A phenylalanine sits on a loop of the target, a BMC domain-containing protein from Bacillota, at a site that also takes in strands and a helix with a greasy face. The binder is an 82-residue, three-helix minibinder. All structures and binding effects here are computed estimates that experiments would have to confirm.

Target sequence: MKQATQQRMTRQQVLDSIFKQVHGQRTRVVQLSVPGREITLAHVIGKPDPSVYTNLCLEIGFHADFDQEGRAIGILQLSPAESAVIAADVAVKAGEVDVGFMDRFSGALIITGSRAEVDAAMEENLRFFRDDLHFRVCTLSQQ

Starting binder sequence: GHYLSLDEFYERFLERVKKILEEIEDLDLEQLIKLVSVLIDQAESFAEYLEDEGFSDEEVEKKFEILFEIAKIQINSVLKNQ

Folding the sequences together gives this model.
């Protein structure tokens, strides 16, 4: 077996094992490592296509009279999941943004607003969680 | 019923994520396991939420498509931050 093929099979075996463990067992699958205190995603979509708004169910941002297409979208993913509640509060205090989606069970937060307001809210969340709550935070990414 | 459709969309989400992760060679094993664990935990929590709320099959499908879009962004973000 070639070296590259053997290494790929090892990674494949790990993935197969993890996904086999969760397959067909939605109700409480145990003993994957619980993520620590961190922000695992911080992403801004500056000028989203209207389909992105529709697919993310962000109707308030899409149908606003003064900012239809091109309202920015900020996405945060946090652990532990209930941190999304704190992140939502931080976001709306840091910028004039709307909470389009917040799910304290998955730890997801989606905000909308002008690019500048979304940037402000996202940056303050990264600062707050990193500096004040001592979370590990990822780099803000954009598209 | 609704329960069967939810399981189907959840499993489809897992398959689509697994296929993306199988092609990633730029993460070491520890980073890969952590990323997989996060994505699966999110999907399980989301599925329990959708089940408790009693959304229609069409609504459940759309919501899993949202989660998959977020997962793709999350995977790409992890790869960019290496």
């Amino acid at each position: 077996m070639k070296q590259a093929t053997q290494q790929r099979m090892t990674r494949q075996q790990v993935l197969d094992s993890i996904f086999k463990q969760v397959h067909g067992q939605r109700t409480r699958v145990v003993q994957l490592s619980v993520p620590g205190r961190e922000i695992t995603l911080a992403h801004v979509i500056g000028k989203p296509d209207p389909s992105v708004y529709t697919n993310l169910c962000l109707e308030i941002g899409f149908h606003a009279d003064f900012d239809q297409e091109g309202r920015a979208i900020g996405i945060l993913q946090l652990s532990p999941a209930e941190s999304a509640v704190i992140a939502a509060d931080v976001a709306v205090k840091a910028g004039e943004v709307d909470v389009g989606f917040m799910d304290r069970f998955s730890g997801a937060l989606i905000i909308t607003g002008s690019r500048a307001e979304v940037d402000a809210a996202m940056e303050e969340n990264l600062r707050f969680f990193r500096d004040d709550l001592h979370f590990r935070v990822c780099t803000l990414s954009q598209q | 019923g609704h329960y069967l459709s939810l399981d189907e969309f959840y499993e489809r989400f897992l398959e689509r994520v697994k296929k993306i992760l199988e092609e990633i060679e730029d993460l070491d094993l520890e980073q890969l396991i952590k990323l997989v664990s996060v994505l699966i935990d999110q999907a399980e929590s989301f599925a329990e939420y959708l089940e408790d709320e009693g959304f229609s099959d069409e609504e459940v499908e759309k919501k899993f498509e949202i989660l998959f879009e977020i997962a793709k962004i999350q995977i790409n973000s992890v790869l960019k931050n290496q």

Binder helices 1 and 2 initially lie against target L15, I18 and F19. Helix 2 continues toward target F105, the loop phenylalanine, and helix 3 meets target L41, H43 and L56. Each mutant is compared with the parent sequence, the best binder so far.

## Mutant 1: E25P, Y49F, D52E, L67Q

Binder loop residue E25 forms a salt bridge with target R8, while Y49 and D52 (helix 2) and L67 (helix 3) have no lasting contacts. Modelled in complex, the mutant is seemingly a stronger binder, and it becomes the parent sequence.

F49 rests on target F105, joined by binder F46 and E53, and Q67 hydrogen-bonds to target S106. P25 only grazes target R11, and E52 stays free. A nonpolar cradle for F105 may outweigh the lost salt bridge, though no mutation is isolated.

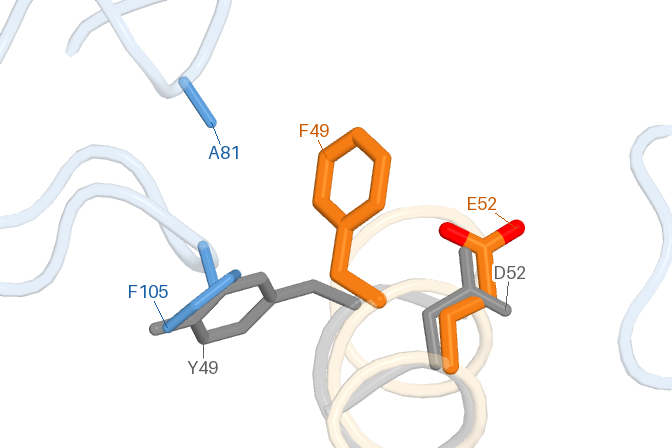
Y49F and D52E near target A81 and F105, with the old binder laid onto the new pose, old side chains gray, new ones orange and target residues blue. The close-ups each come from a single predicted structure, whose polar contacts are dashed; the discussion ignores those that don't recur across predictions.

## Mutant 2: F49W, E53V

Binder F49 and E53 both lean on target F105. Predicted affinity falls sharply relative to the parent sequence.

The mutant finds no reliable placement. Tryptophan may crowd F105, or valine may be too short to reach it.

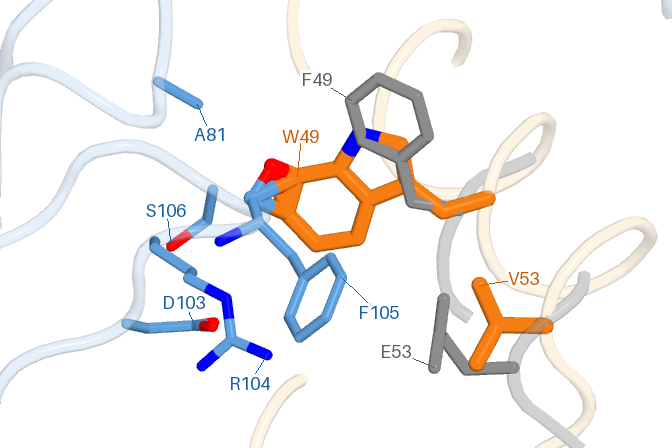
F49W and E53V with target D103, R104, F105 and S106.

## Mutant 3: K63G, N81H

On binder helix 3, K63 pairs with target D103 and N81 brushes target S141. With these mutations, we expect much looser binding.

The complex becomes uncertain. Glycine removes the charge and tends to destabilize helices, though N81H could also contribute.

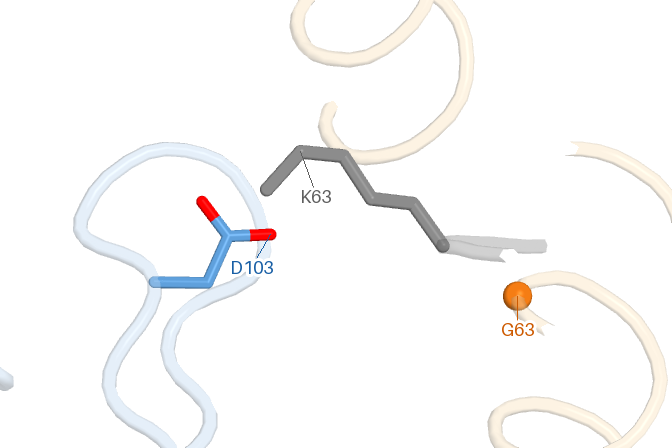
K63G beside target D103.

## Mutant 4: K63Y

This mutation alone replaces the binder lysine paired with target D103. Judged against the parent sequence, the predicted hold is far looser.

No dependable arrangement emerges. Tyrosine, like glycine, offers the aspartate no positive charge, which suggests that the salt bridge matters.

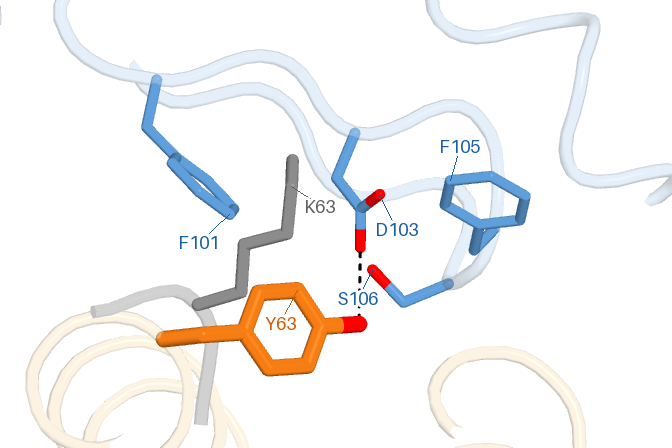
K63Y among target F101, D103, F105 and S106.

## Mutant 5: L21I, E22M, I33L, E51Q

Binder L21 touches target L15 and F19, and E22 hydrogen-bonds to target Q12 near the like-charged D16. On binder helix 2, I33 contacts target V14 and E51 pairs with target R26. Modelled engagement fades greatly.

The binding mode is unresolved. Reshaped hydrophobic contacts or lost polar ones could be responsible.

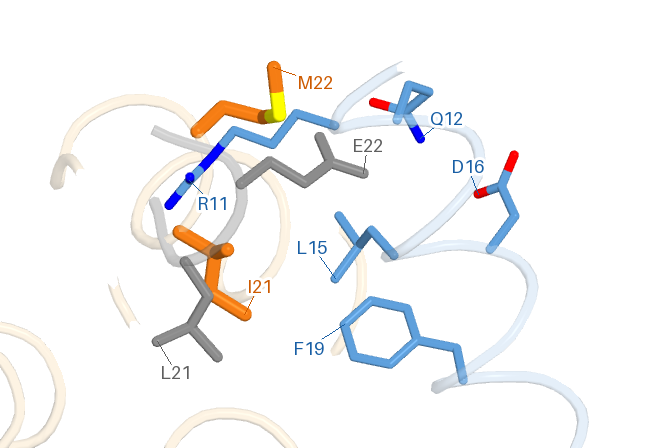
L21I and E22M with target R11, Q12, L15, D16 and F19.

## Mutant 6: S45R, E69L

Binder S45 (helix 2) skims target R28, and E69 (helix 3) lies against target N55. In the model, this mutant appears a much weaker binder.

Its position cannot be assigned with confidence. Arginine may be repelled by R28, and leucine may suit the polar N55 poorly.

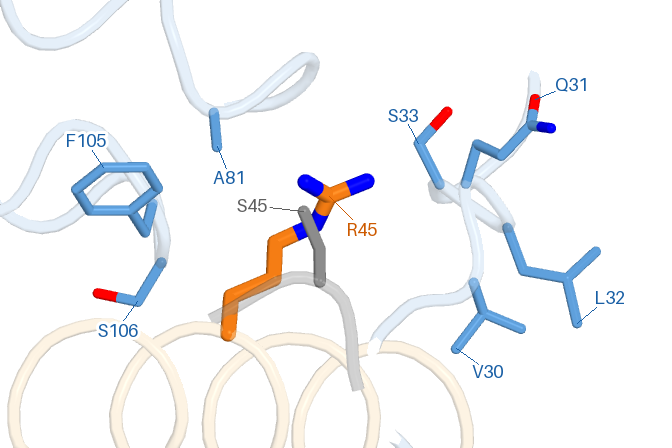
S45R near target V30, L32, F105 and S106.

## Mutant 7: Y10R, Q42R

Binder Y10 (helix 1) rests on target R26, while Q42 (helix 2) hydrogen-bonds to target T40 and touches target Q77. Predicted affinity rises, and both mutations carry forward.

R10 only grazes target V22 and R26, and R42 stays against target Q77. Binder I70 now meets target I75, and binder S77 hydrogen-bonds to target S141. The arginines' own contacts do not explain the gain, which may come from better seating of helix 3.

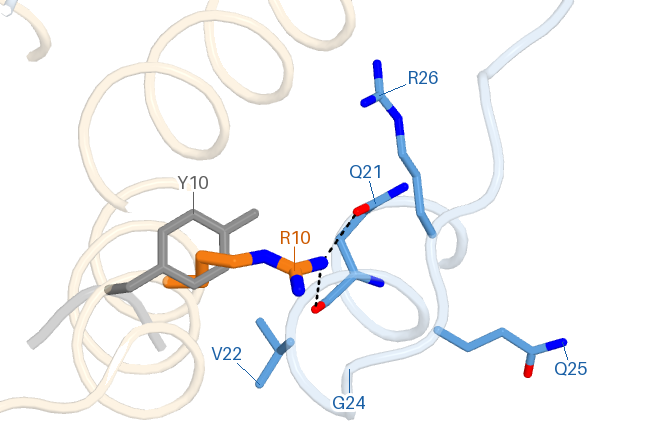
Y10R near target V22 and R26.

## Mutant 8: K63Y

In the new parent sequence, binder K63 still pairs with target D103. Introducing tyrosine gives much looser predicted binding.

Again no convincing complex forms, so the need for this charge seems to persist.

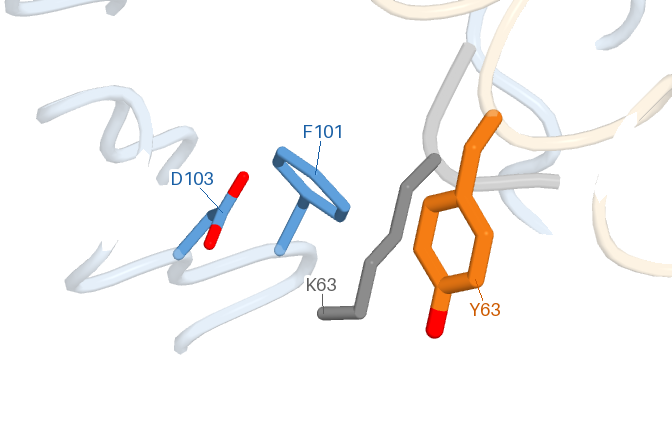
K63Y beside target F101 and D103.

## Mutant 9: L21Y, I40Q, E44I, F46I

Binder L21 touches target L15 and makes a backbone hydrogen bond to target R11. On binder helix 2, I40 brushes target I18, E44 has no stable partner, and F46 contacts target F105 and S106. The computed hold is looser than that of the parent sequence.

The binder shifts. Y21 keeps L15 but loses the hydrogen bond, I46 keeps only S106, and Q40 and I44 just reach target V22 and V29, respectively. Uncovering F105 is one plausible cost.

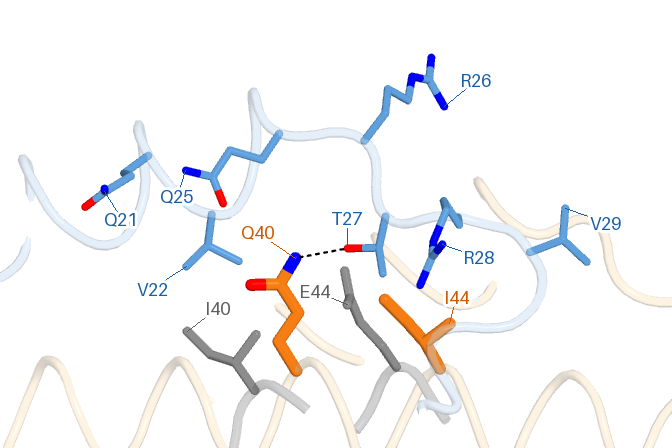
I40Q and E44I near target V22, R28 and V29.

## Mutant 10: I40V

Binder I40 makes only glancing contact with target I18. Engagement is predicted to intensify, and the mutant becomes the parent sequence.

V40 settles against target I18, as does binder L14, and binder L50 reaches target F105. One carbon fewer probably lets the helices fit together more closely while keeping the contact nonpolar.

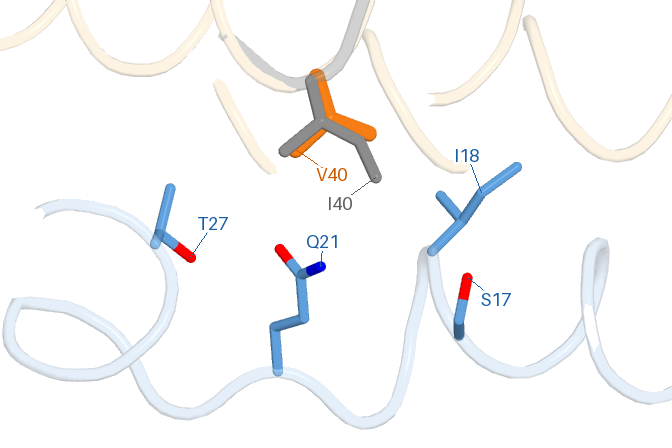
I40V with target S17, I18, Q21 and T27.

## Mutant 11: R42W

Binder R42 lies along target Q77. Modelled with the target, the mutant looks a far weaker binder.

It has no well-defined position. Glutamine and arginine, both accepted here, are flexible and polar, so a rigid indole may fit this strand surface badly.

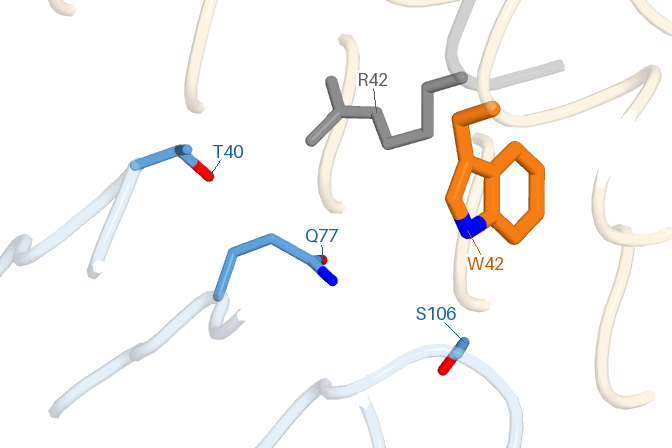
R42W with target T40, Q77 and S106.

## Mutant 12: P25L, E44I

Binder P25 grazes target R11, and E44 now touches target T27. Computed affinity is greatly lowered.

L25 still only grazes R11, and I44 scarcely reaches target R26. Binder L14 and K18 lose target I18 as contacts along that helix rearrange. A more flexible loop or the loss of an acid near target arginines might be the cause.

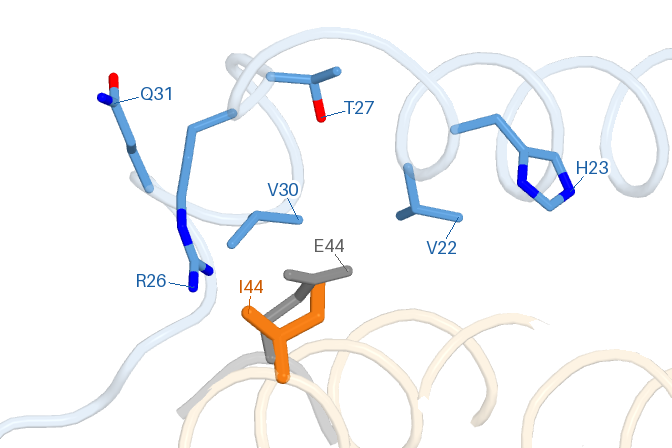
E44I near target V22, R26 and T27.

## Mutant 13: Q74E

Binder Q74 (helix 3) hydrogen-bonds to the backbone of target T40 and touches target L41. With glutamate, we expect tighter binding, and the mutation is kept.

E74 also hydrogen-bonds to T40 and touches L41, which binder I73 now meets too. A carboxylate may be the better acceptor here, though the contacts change too little to be sure.

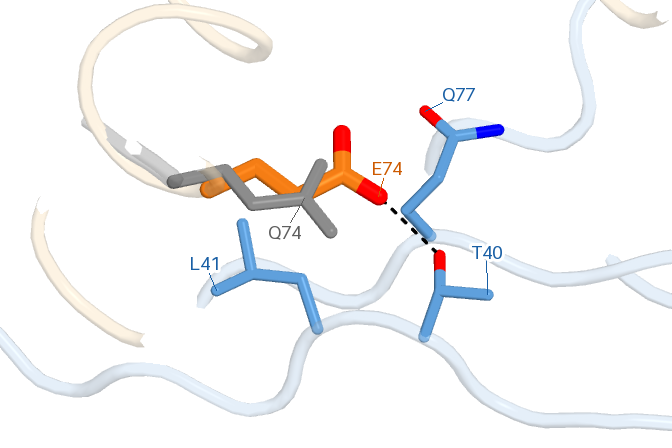
Q74E with target T40, L41 and Q77.

## Mutant 14: I73L, S77N

Binder I73 lies against target L41 and H43, and S77 hydrogen-bonds to target S141. The predicted hold is firmer, making this the parent sequence.

L73 and N77 keep the same partners, while binder I70 gains target Q77 and binder I33 gains target L32. Leucine's shape or asparagine's reach may refine the fit, but their effects cannot be separated.

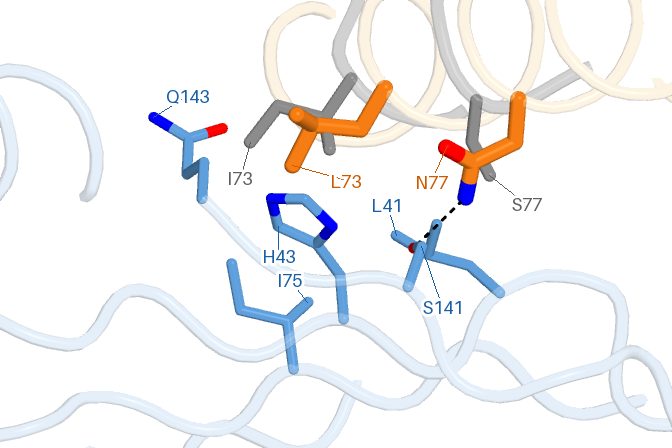
I73L and S77N with target L41, H43 and S141.

## Mutant 15: V40A

Binder V40 contacts target I18 and V29. Modelled engagement fades sharply.

A40 touches target V22 instead, and neighboring contacts reshuffle. With isoleucine apparently a little large and alanine too small, valine seems to match the space.

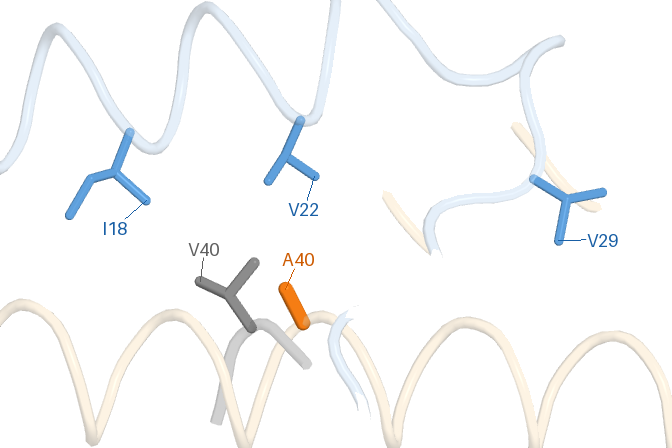
V40A with target I18, V22 and V29.

## Mutant 16: I66R

Binder I66 (helix 3) nestles against target L56 and F101. The modelled mutant is seemingly a much weaker binder.

No trustworthy placement results, probably because a long, charged side chain is forced into a hydrophobic patch.

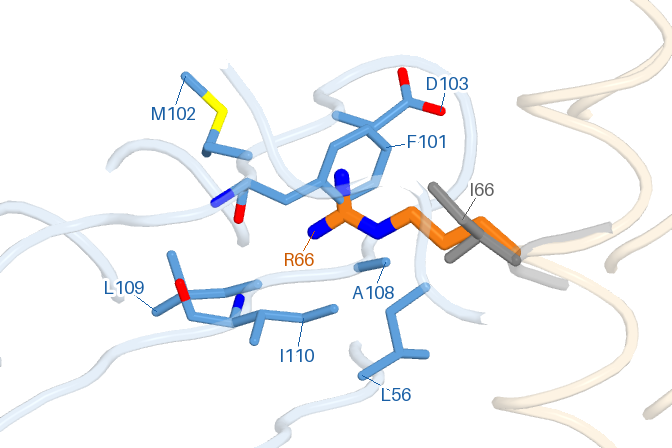
I66R near target L56, F101 and A108, with the mutant laid onto the earlier design's pose.

## Mutant 17: E11I, F46A, I66A, Q67L

Binder E11 touches target F19, F46 covers target F105 and S106, and I66 meets target L56 and F101. Binder Q67 hydrogen-bonds to target Q77 and S106. Predicted affinity drops steeply.

I11 moves to target V22, A46 loses its contacts, A66 keeps only F101, and L67 touches S106 without hydrogen bonding. Binder E53 and F55 also leave F105. The losses likely add up.

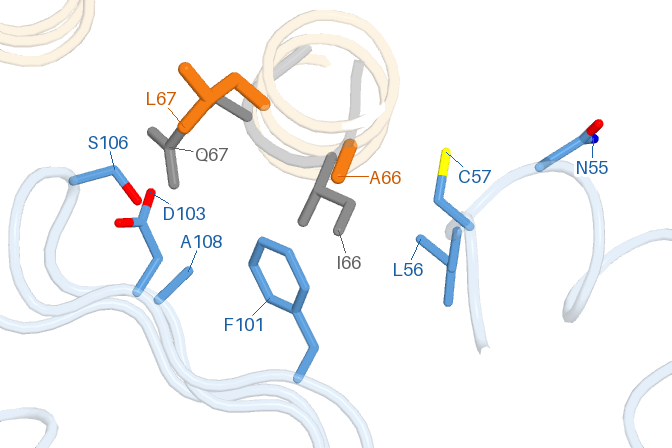
I66A and Q67L with target L56, F101 and S106.

## Mutant 18: E44Q, K63Y

Binder E44 now forms a salt bridge with target R28, and K63 with target D103. Introducing both mutations gives far looser computed binding.

The docking is unreliable. K63Y has this effect alone, so little can be inferred about E44Q.

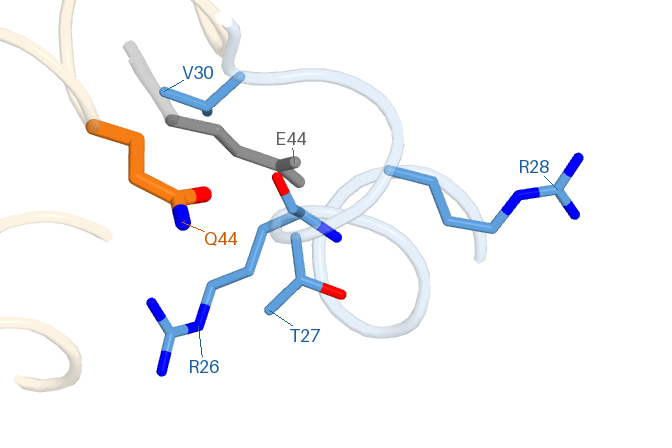
E44Q near target R26, T27, R28 and V30.

## Mutant 19: L29D

Binder L29, early in helix 2, lies against target R11. Against the parent sequence, the predicted hold is much looser.

The model cannot settle on a complex. Although aspartate could in principle pair with arginine, this position seems to need nonpolar contact with the arginine's stem.

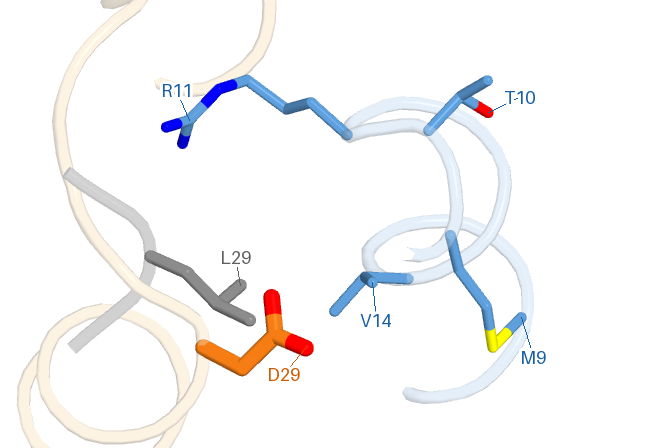
L29D with target M9, T10, R11 and V14.

## What the target wants

The best design is mutant 14, with a confidently modelled interface and far better predicted binding than the start.

Final binder sequence: GHYLSLDEFRERFLERVKKILEEIPDLDLEQLIKLVSVLVDRAESFAEFLEEEGFSDEEVEKKFEIQFEIAKLEINNVLKNQ

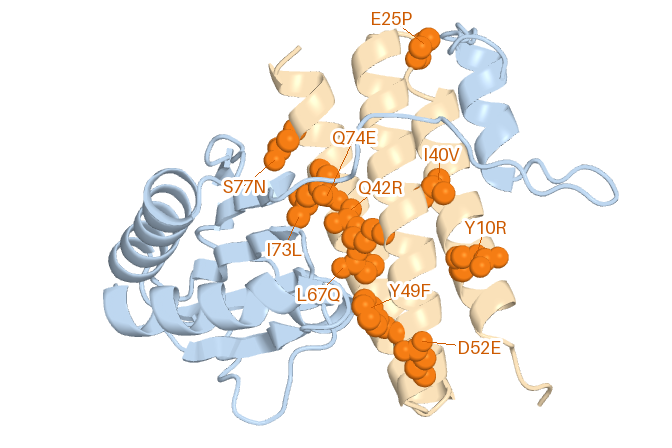
The final complex, with the target pale blue, the binder pale orange and side chains that differ from the start as orange spheres.

The predictions favor nonpolar cover for three target patches. Binder L14, L21, L32, V36 and V40 line the helix bearing target V14, L15, I18 and F19, with valine the preferred size at 40 and L29 resting on target R11. Binder F46 and F49 cradle target F105, though neither is tested alone. On helix 3, I66 meets target L56 and F101, I70 meets target I75, and L73 meets target L41 and H43.

Around these patches, the models favor matched polar groups, most clearly a positive charge at binder 63 for target D103. The best design also pairs binder D41 and E44 with target R28, and has hydrogen bonds from binder Q67 to target Q77 and S106, E74 to target T40, and N77 to target S141.

The predictions argue against aspartate at binder 29, alanine at 40, tryptophan at 42, tyrosine at 63 and arginine at 66. Close-fitting hydrophobic side chains, with the surrounding salt bridges preserved, are expected to suit this target best.